Shaping an antibody against an SCP2 sterol-binding domain

A surface that places exposed methionine, leucine and phenylalanine beside charged side chains poses a double problem: a binder must cover the greasy groups without stranding charges away from water. This site belongs to an SCP2 sterol-binding domain-containing protein from Oceanospirillaceae, and the binder is an antibody Fv. Every structure and outcome here is a computed view of the interface, not an experimental measurement.

Target: MSQDISVQRIFAKLAERFNAENASGLEAVFQFALEDADSFYIDVREQQFSANWGEHKDPDITLLLSEATLAEVVSGELDGMSAFLKGQLRAEGNLMLATRLGKLFR

Starting antibody: VH: EVQLVESGGGLVQPGGSLRLSCAASGYTYRFLYINWVRQAPGKGLEWVGWIRTRTGVATYAADFKRRFTFSLDTSKSTAYLQMNSLRAEDTAVYYCAKFPLGAPPNDDDDYVWGQGTLVTVSS VL: DIQMTQSPSSLSASVGDRVTITCSASQDINFFLNWYQQKPGKAPKVLIYFADRLESGVPSRFSGSGSGTDFTLTISSLQPEDFATYYCQQVAVAPYTFGQGTKVEIK

Modelled complex:
Amino acid sequence: MSQDISVQRIFAKLAERFNAENASGLEAVFQFALEDADSFYIDVREQQFSANWGEHKDPDITLLLSEATLAEVVSGELDGMSAFLKGQLRAEGNLMLATRLGKLFR
Amino acid sequence: EVQLVESGGGLVQPGGSLRLSCAASGYTYRFLYINWVRQAPGKGLEWVGWIRTRTGVATYAADFKRRFTFSLDTSKSTAYLQMNSLRAEDTAVYYCAKFPLGAPPNDDDDYVWGQGTLVTVSS
Amino acid sequence: DIQMTQSPSSLSASVGDRVTITCSASQDINFFLNWYQQKPGKAPKVLIYFADRLESGVPSRFSGSGSGTDFTLTISSLQPEDFATYYCQQVAVAPYTFGQGTKVEIK
Repeated sequence: MSQDISVQRIFAKLAERFNAENASGLEAVFQFALEDADSFYIDVREQQFSANWGEHKDPDITLLLSEATLAEVVSGELDGMSAFLKGQLRAEGNLMLATRLGKLFR
Repeated sequence: EVQLVESGGGLVQPGGSLRLSCAASGYTYRFLYINWVRQAPGKGLEWVGWIRTRTGVATYAADFKRRFTFSLDTSKSTAYLQMNSLRAEDTAVYYCAKFPLGAPPNDDDDYVWGQGTLVTVSS
Repeated sequence: DIQMTQSPSSLSASVGDRVTITCSASQDINFFLNWYQQKPGKAPKVLIYFADRLESGVPSRFSGSGSGTDFTLTISSLQPEDFATYYCQQVAVAPYTFGQGTKVEIK
């Protein structure tokens, strides 16, 4: 089982920044399909989240991006919506969830 | 450049089945999904569903979930629409299309529509 | 499902006229709205993506505006080649529903 160390640091950062108050009423699976690292998904429900290695069978939204772009978004160096509009981040599924994602991780 | 070519349309009786093909050329599988859209004669566009090229997972509009099945053959760069229990109201031109719905279009990932294939469901 | 309501269903206009077509979503779709042109016997062609962004190769007389639930396609000076049917499509949440269409006829 190959687990990317830099993605593990992203898991830790996501846990640090998760805002349970902004997750009220949300139940959704966010797939992170990384171009150059192990993919993972987060499952948000009951104002909590879990990070899980691999691909979920039926995610509500899939984000396709490089690990570097993800790290920049998670660190706050790059705005997620700006990355989307520049084509650095691509999304598939319920795009309204993308607009909530920034509030979920401050 | 990516091109999409539909085939497999024709005349079928009510209750019958038909499989449509959507062959991609320009051969780089760079898009996330292939959409199916239909248009009954003289009517508007109707989104049937899409299939995610990375996983083969399909999403259907509610009216089609039970009767239509999408699939992929990645070795042939071809998507399929299996239609079962066909009804007269399924008579339409069926398009496949690549939409960069989750991203701004660019030189590598732009809107592409096939020419359409006619399905006629009649006794 | 998100319902998309276009208005009007059809219109007649002269070359040079300003034409406005509206599209309303049954719920908030942010800017995730596309506009298409379709001529008889042809596949649809995207004109505007994400509410107000002009697709490459589309004449600048076409423009889009709006966000949330109310959207507008404008043709600033109608040309003979603009005789077609126009559709909006929400691209926020599957099923990615279309409006019923607006047929534009040249007088």

The prefixes H: and L: mark heavy- and light-chain residues, numbered sequentially along each chain, and unprefixed residues are the target's. Each variant is compared with the parent sequence, the best design so far.

The first variant is H:Tyr33Leu/H:Arg54Phe/L:Asn30Glu. The tyrosine rests on Glu92, the arginine grazes Glu55, and the asparagine meets Met96. Predicted binding is about the same, so the parent sequence stays. Each replacement keeps its partner and L:Glu30 adds Thr99, but the third heavy-chain binding loop, CDR-H3, loses contacts, perhaps cancelling the gains.

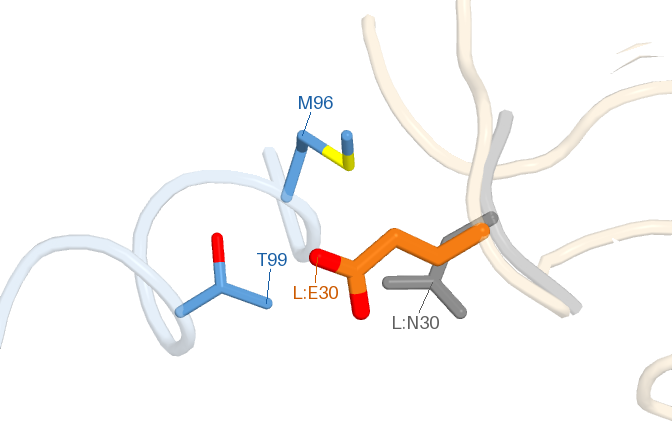
L:Asn30Glu beside Met96 and Thr99, with the old side chain gray, the new one orange and target residues blue. In every panel, a dashed line is a polar contact in that particular model; some don't hold up in repeat predictions, and the text doesn't count them.

H:Asp109Ser/L:Phe32Arg replaces an aspartate with no steady partner and a ring lying against Phe84, Leu95 and Met96. Predicted affinity decreases sharply. The variant cannot be placed reliably on the target, plausibly because a charge suits this hydrophobic patch poorly.

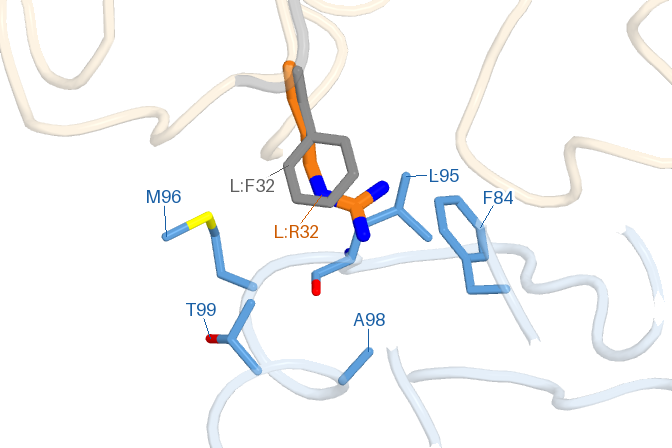
L:Phe32Arg, overlaid on the earlier pose, near Phe84, Leu95 and Met96.

In CDR-H3, H:Gly102Leu/H:Ala103Thr alters a glycine that shares a backbone hydrogen bond with Ala91 and an alanine touching Arg90. Predicted binding is much weaker. The leucine contacts Arg90 and Ala91 without that bond, and the threonine only brushes Phe84. Added bulk may keep the loop from pairing with the target's strand.

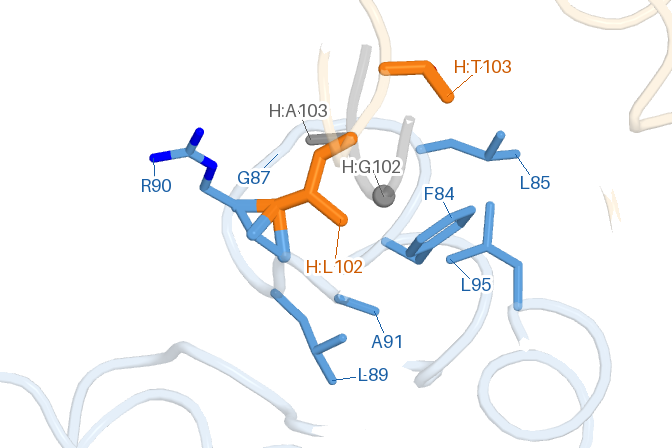
H:Gly102Leu/H:Ala103Thr with Phe84, Arg90 and Ala91.

H:Arg52Pro/H:Asp109Glu/L:Tyr96Leu changes an arginine salt-bridged to Glu92, the unengaged aspartate, and a tyrosine hydrogen-bonded to the Gly93 backbone. Predicted affinity hardly moves, and the changes are dropped. Both polar links vanish, but a new salt bridge from H:Glu109 to Arg90 may compensate.

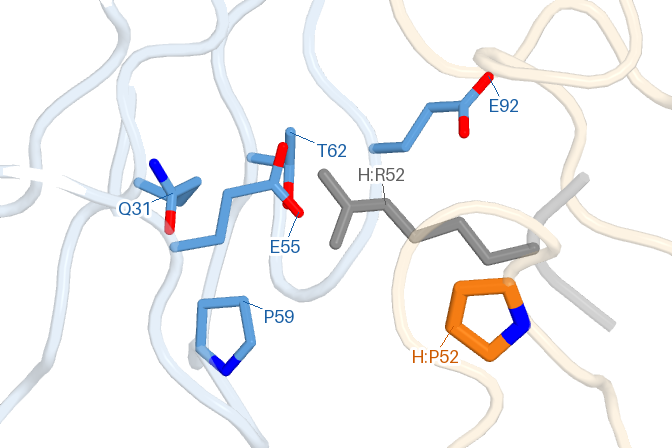
H:Arg52Pro with Glu55, Pro59, Thr62 and Glu92.

In H:Pro100Val/H:Pro104Thr/L:Tyr96Phe, the first proline has no steady contact, the second lies on Leu85, and the tyrosine bonds to Gly93. The combination is predicted to boost binding and becomes the parent sequence. The new residues touch the target only lightly, but H:Arg52 switches its salt bridge from Glu92 to Glu55, H:Leu32 reaches Thr62, and H:Trp50 meets Gly93. Removing two rigid prolines may let the antibody settle differently, even though H:Gly102 loses its backbone bond.

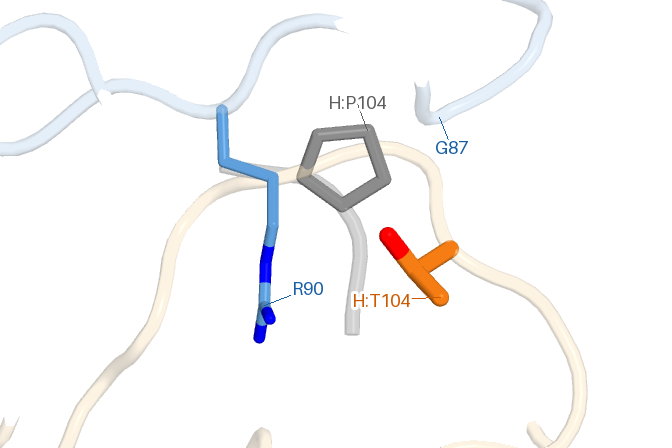
H:Pro104Thr near Gly87 and Arg90, with the old binder overlaid on the new pose.

L:Asn30Arg/L:Phe50Tyr/L:Arg53Ser involves residues touching Met96, Phe84 and, faintly, Leu85. Predicted binding is weaker. L:Arg30 spans Met96 and Thr99, L:Tyr50 stays on Phe84, and L:Ser53 has no steady partner. These small differences do not explain the decline.

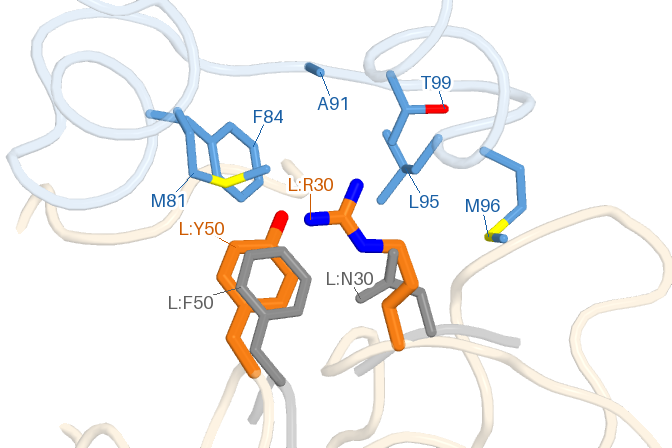
L:Asn30Arg/L:Phe50Tyr with Phe84, Met96 and Thr99.

Next comes H:Tyr33Phe/H:Leu101Pro/L:Asn30Asp, at positions contacting Glu92, Leu95 and Met96, respectively. Predicted affinity decreases greatly. The phenylalanine and aspartate keep their partners, but the proline leaves Leu95 and merely skims Ala91. Lost hydrophobic contact and a constrained backbone are likely costs.

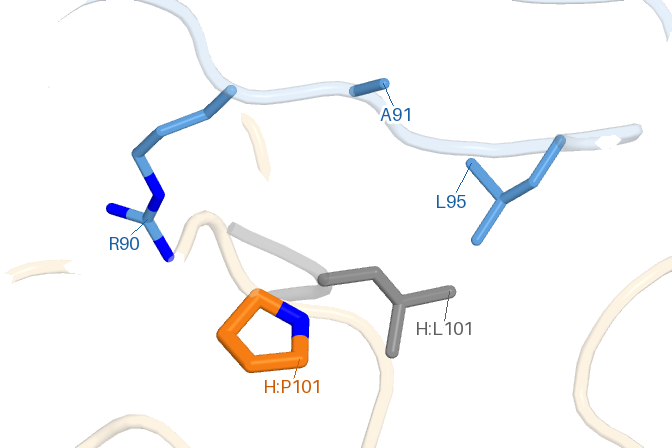
H:Leu101Pro with Arg90, Ala91 and Leu95.

H:Ala103Tyr/L:Phe96Arg replaces an alanine now resting on Leu85 and a phenylalanine grazing Gly93. Predicted affinity increases, and both changes are carried forward. The tyrosine covers Phe84 and Leu85, while the arginine forms a salt bridge with Glu92 and a hydrogen bond to the Gly93 backbone. The gain could come from covering the helix, pairing the charge, or both.

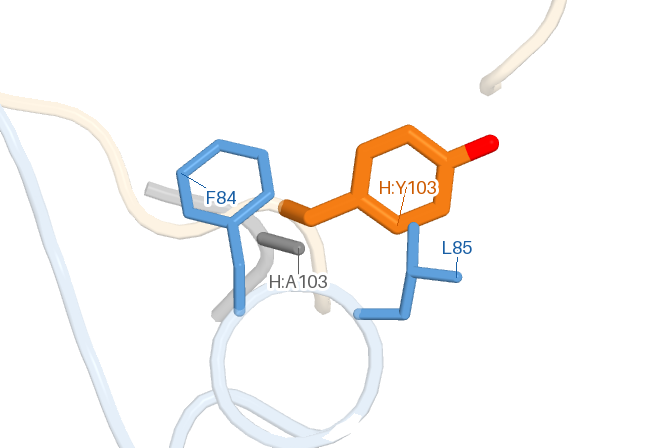
H:Ala103Tyr with Phe84 and Leu85.

H:Arg52Leu/H:Tyr103Arg exchanges an arginine that engages Glu55, Pro59 and Thr62, along with the ring on Phe84 and Leu85. This is predicted to diminish binding. Leucine cannot keep the salt bridge or hydrogen bond, and H:Arg103 gives up Phe84. A new backbone bond to Gly87 apparently does not repay these losses.

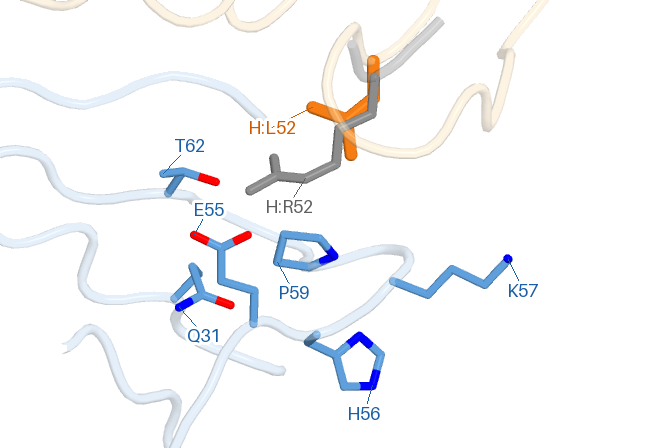
H:Arg52Leu with Glu55, Lys57, Pro59 and Thr62.

In H:Tyr33Arg/H:Thr55Ser/H:Pro105Glu, the tyrosine lies against Glu92, the threonine bonds to the Lys57 backbone, and the proline has no steady contact. Predicted binding is far weaker. The serine keeps its bond, the glutamate stays free, and H:Arg33 gains a salt bridge to Glu92. However, H:Arg52 loses Glu55 and Thr62, suggesting that one new charge pair can disturb a neighboring network.

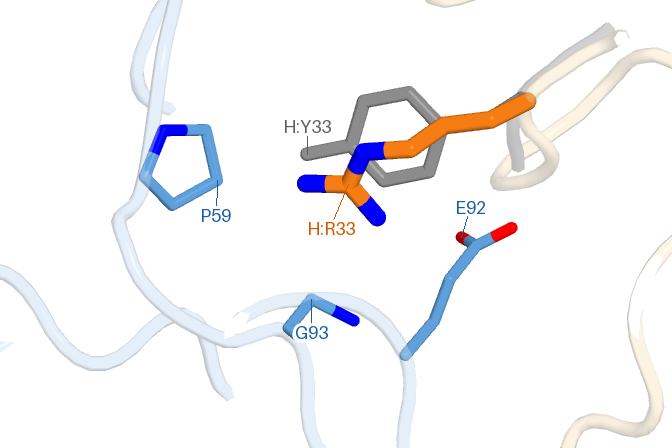
H:Tyr33Arg with Pro59, Glu92 and Gly93.

H:Phe99Asn/H:Thr104Val/L:Phe31Ile changes a ring brushing Glu92, a threonine on Gly87, and a ring on Met81 and Phe84. Predicted binding is stronger, making this the parent sequence. H:Asn99 still brushes Glu92, L:Ile31 keeps only Met81, and H:Val104 touches Lys86 as well as Gly87. Trading a hydroxyl for a methyl may improve packing at the helix end, though that change is not tested alone.

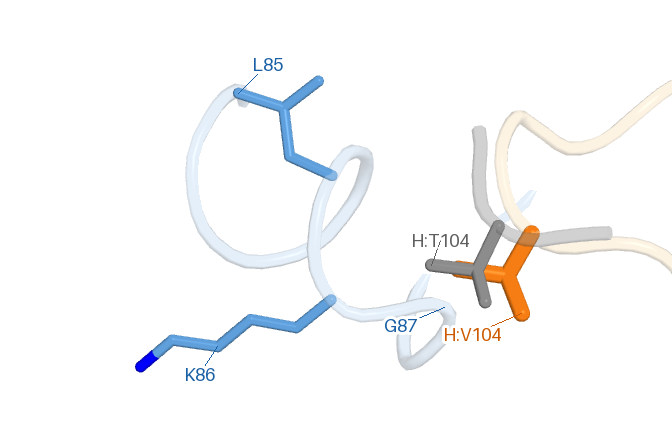
H:Thr104Val with Leu85, Lys86 and Gly87.

H:Trp50Leu/H:Tyr103Ile/L:Arg96Phe replaces the tryptophan on Gly93, the tyrosine on Phe84 and Leu85, and the arginine linked to Glu92 and Gly93. A large decrease in predicted affinity follows. The antibody shifts: H:Leu50 has no steady partner, H:Ile103 sits on Arg90, and L:Phe96 just reaches Gly93. Several anchors appear to go at once.

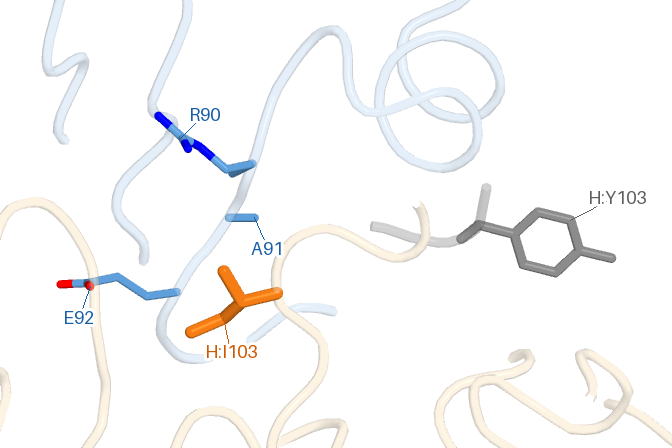
H:Tyr103Ile near Arg90, Ala91 and Glu92, with the old binder overlaid on the new pose.

With H:Arg54Lys/H:Val57Ile/H:Tyr103Glu, the original arginine pairs with Glu55, the valine touches Lys57 and Asp58, and the tyrosine covers Phe84 and Leu85. Predicted affinity decreases. The two conservative replacements keep their partners, whereas H:Glu103 leaves the helix and only grazes Arg90. Losing the ring is the likeliest cause.

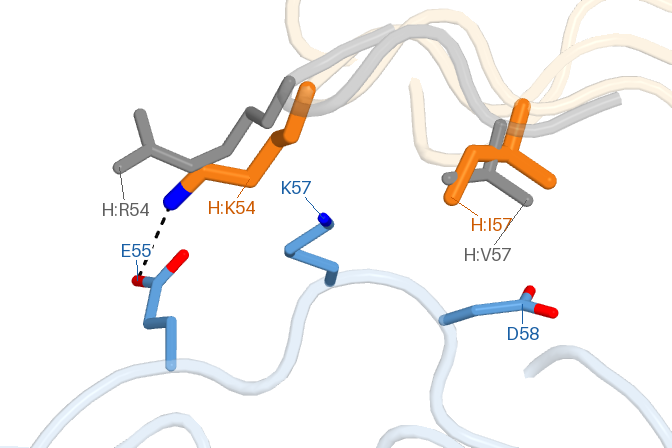
H:Arg54Lys/H:Val57Ile with Glu55, Lys57 and Asp58.

H:Leu32Ala/L:Ile29Ala trims a leucine on Thr62 and Glu92 and an isoleucine at the edge of Met96. Predicted binding is essentially unchanged, and the parent sequence stays. Both alanines make only faint contact, but H:Phe31 picks up Ala33, Thr62 and Leu64, possibly standing in for the leucine.

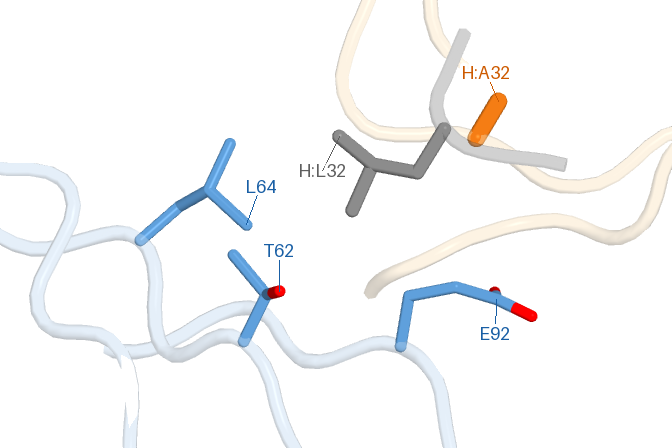
H:Leu32Ala with Thr62, Leu64 and Glu92.

H:Tyr29Arg/H:Arg54Tyr/H:Gly102Asp alters an unengaged tyrosine, the arginine paired with Glu55, and a glycine skimming Phe84 and Arg90. The set is predicted to diminish binding. H:Asp102 touches Arg90 without forming a salt bridge, H:Tyr54 meets Glu55 without a charge to offer, and H:Arg29 lies near Arg90. Repulsion and the lost ion pair may both contribute.

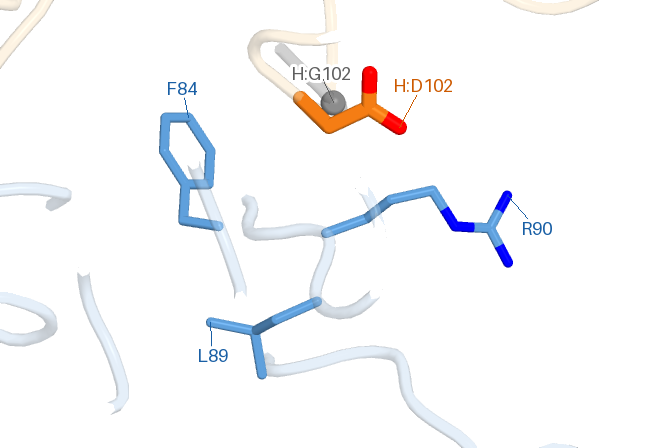
H:Gly102Asp with Phe84, Leu89 and Arg90.

The best design overall carries H:Phe99Asn/H:Pro100Val/H:Ala103Tyr/H:Pro104Val/L:Phe31Ile/L:Tyr96Arg relative to the start. Its predicted binding is much stronger, and its interface is modelled with confidence.

Final antibody: VH: EVQLVESGGGLVQPGGSLRLSCAASGYTYRFLYINWVRQAPGKGLEWVGWIRTRTGVATYAADFKRRFTFSLDTSKSTAYLQMNSLRAEDTAVYYCAKNVLGYVPNDDDDYVWGQGTLVTVSS VL: DIQMTQSPSSLSASVGDRVTITCSASQDINIFLNWYQQKPGKAPKVLIYFADRLESGVPSRFSGSGSGTDFTLTISSLQPEDFATYYCQQVAVAPRTFGQGTKVEIK

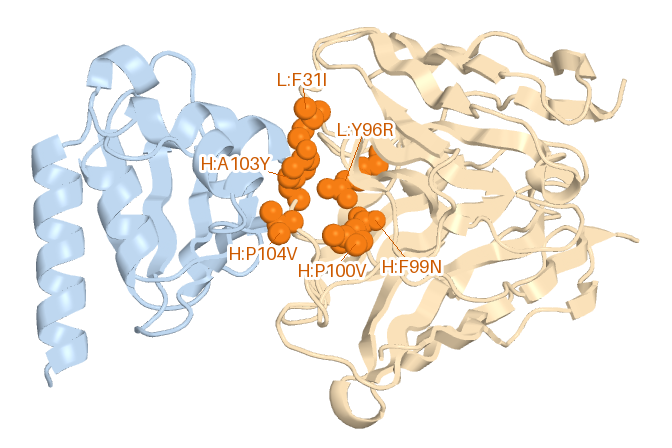
The whole final complex, with the target pale blue, the binder pale orange and side chains that differ from the start as orange spheres.

Because the changes come in groups, preferences at single positions remain inferences. Over the target's helices, the predictions favor aromatic cover: L:Phe32 against Met81, Phe84, Leu95 and Met96, L:Phe50 on Phe84, and H:Tyr103 on Phe84 and Leu85. Smaller nonpolar residues, L:Ile31 and H:Val104, border them, while H:Leu101 and L:Ala92 supply backbone hydrogen bonds to Ala91 and Leu95.

At the acidic residues, the predictions favor well-placed positive charges, with L:Arg96 at Glu92 and H:Arg52 and H:Arg54 at Glu55. They disfavor variants that put a charge in place of L:Phe32, remove the H:Tyr103 ring, turn H:Leu101 into proline, enlarge H:Gly102, or add arginine at H:Tyr29 or H:Tyr33.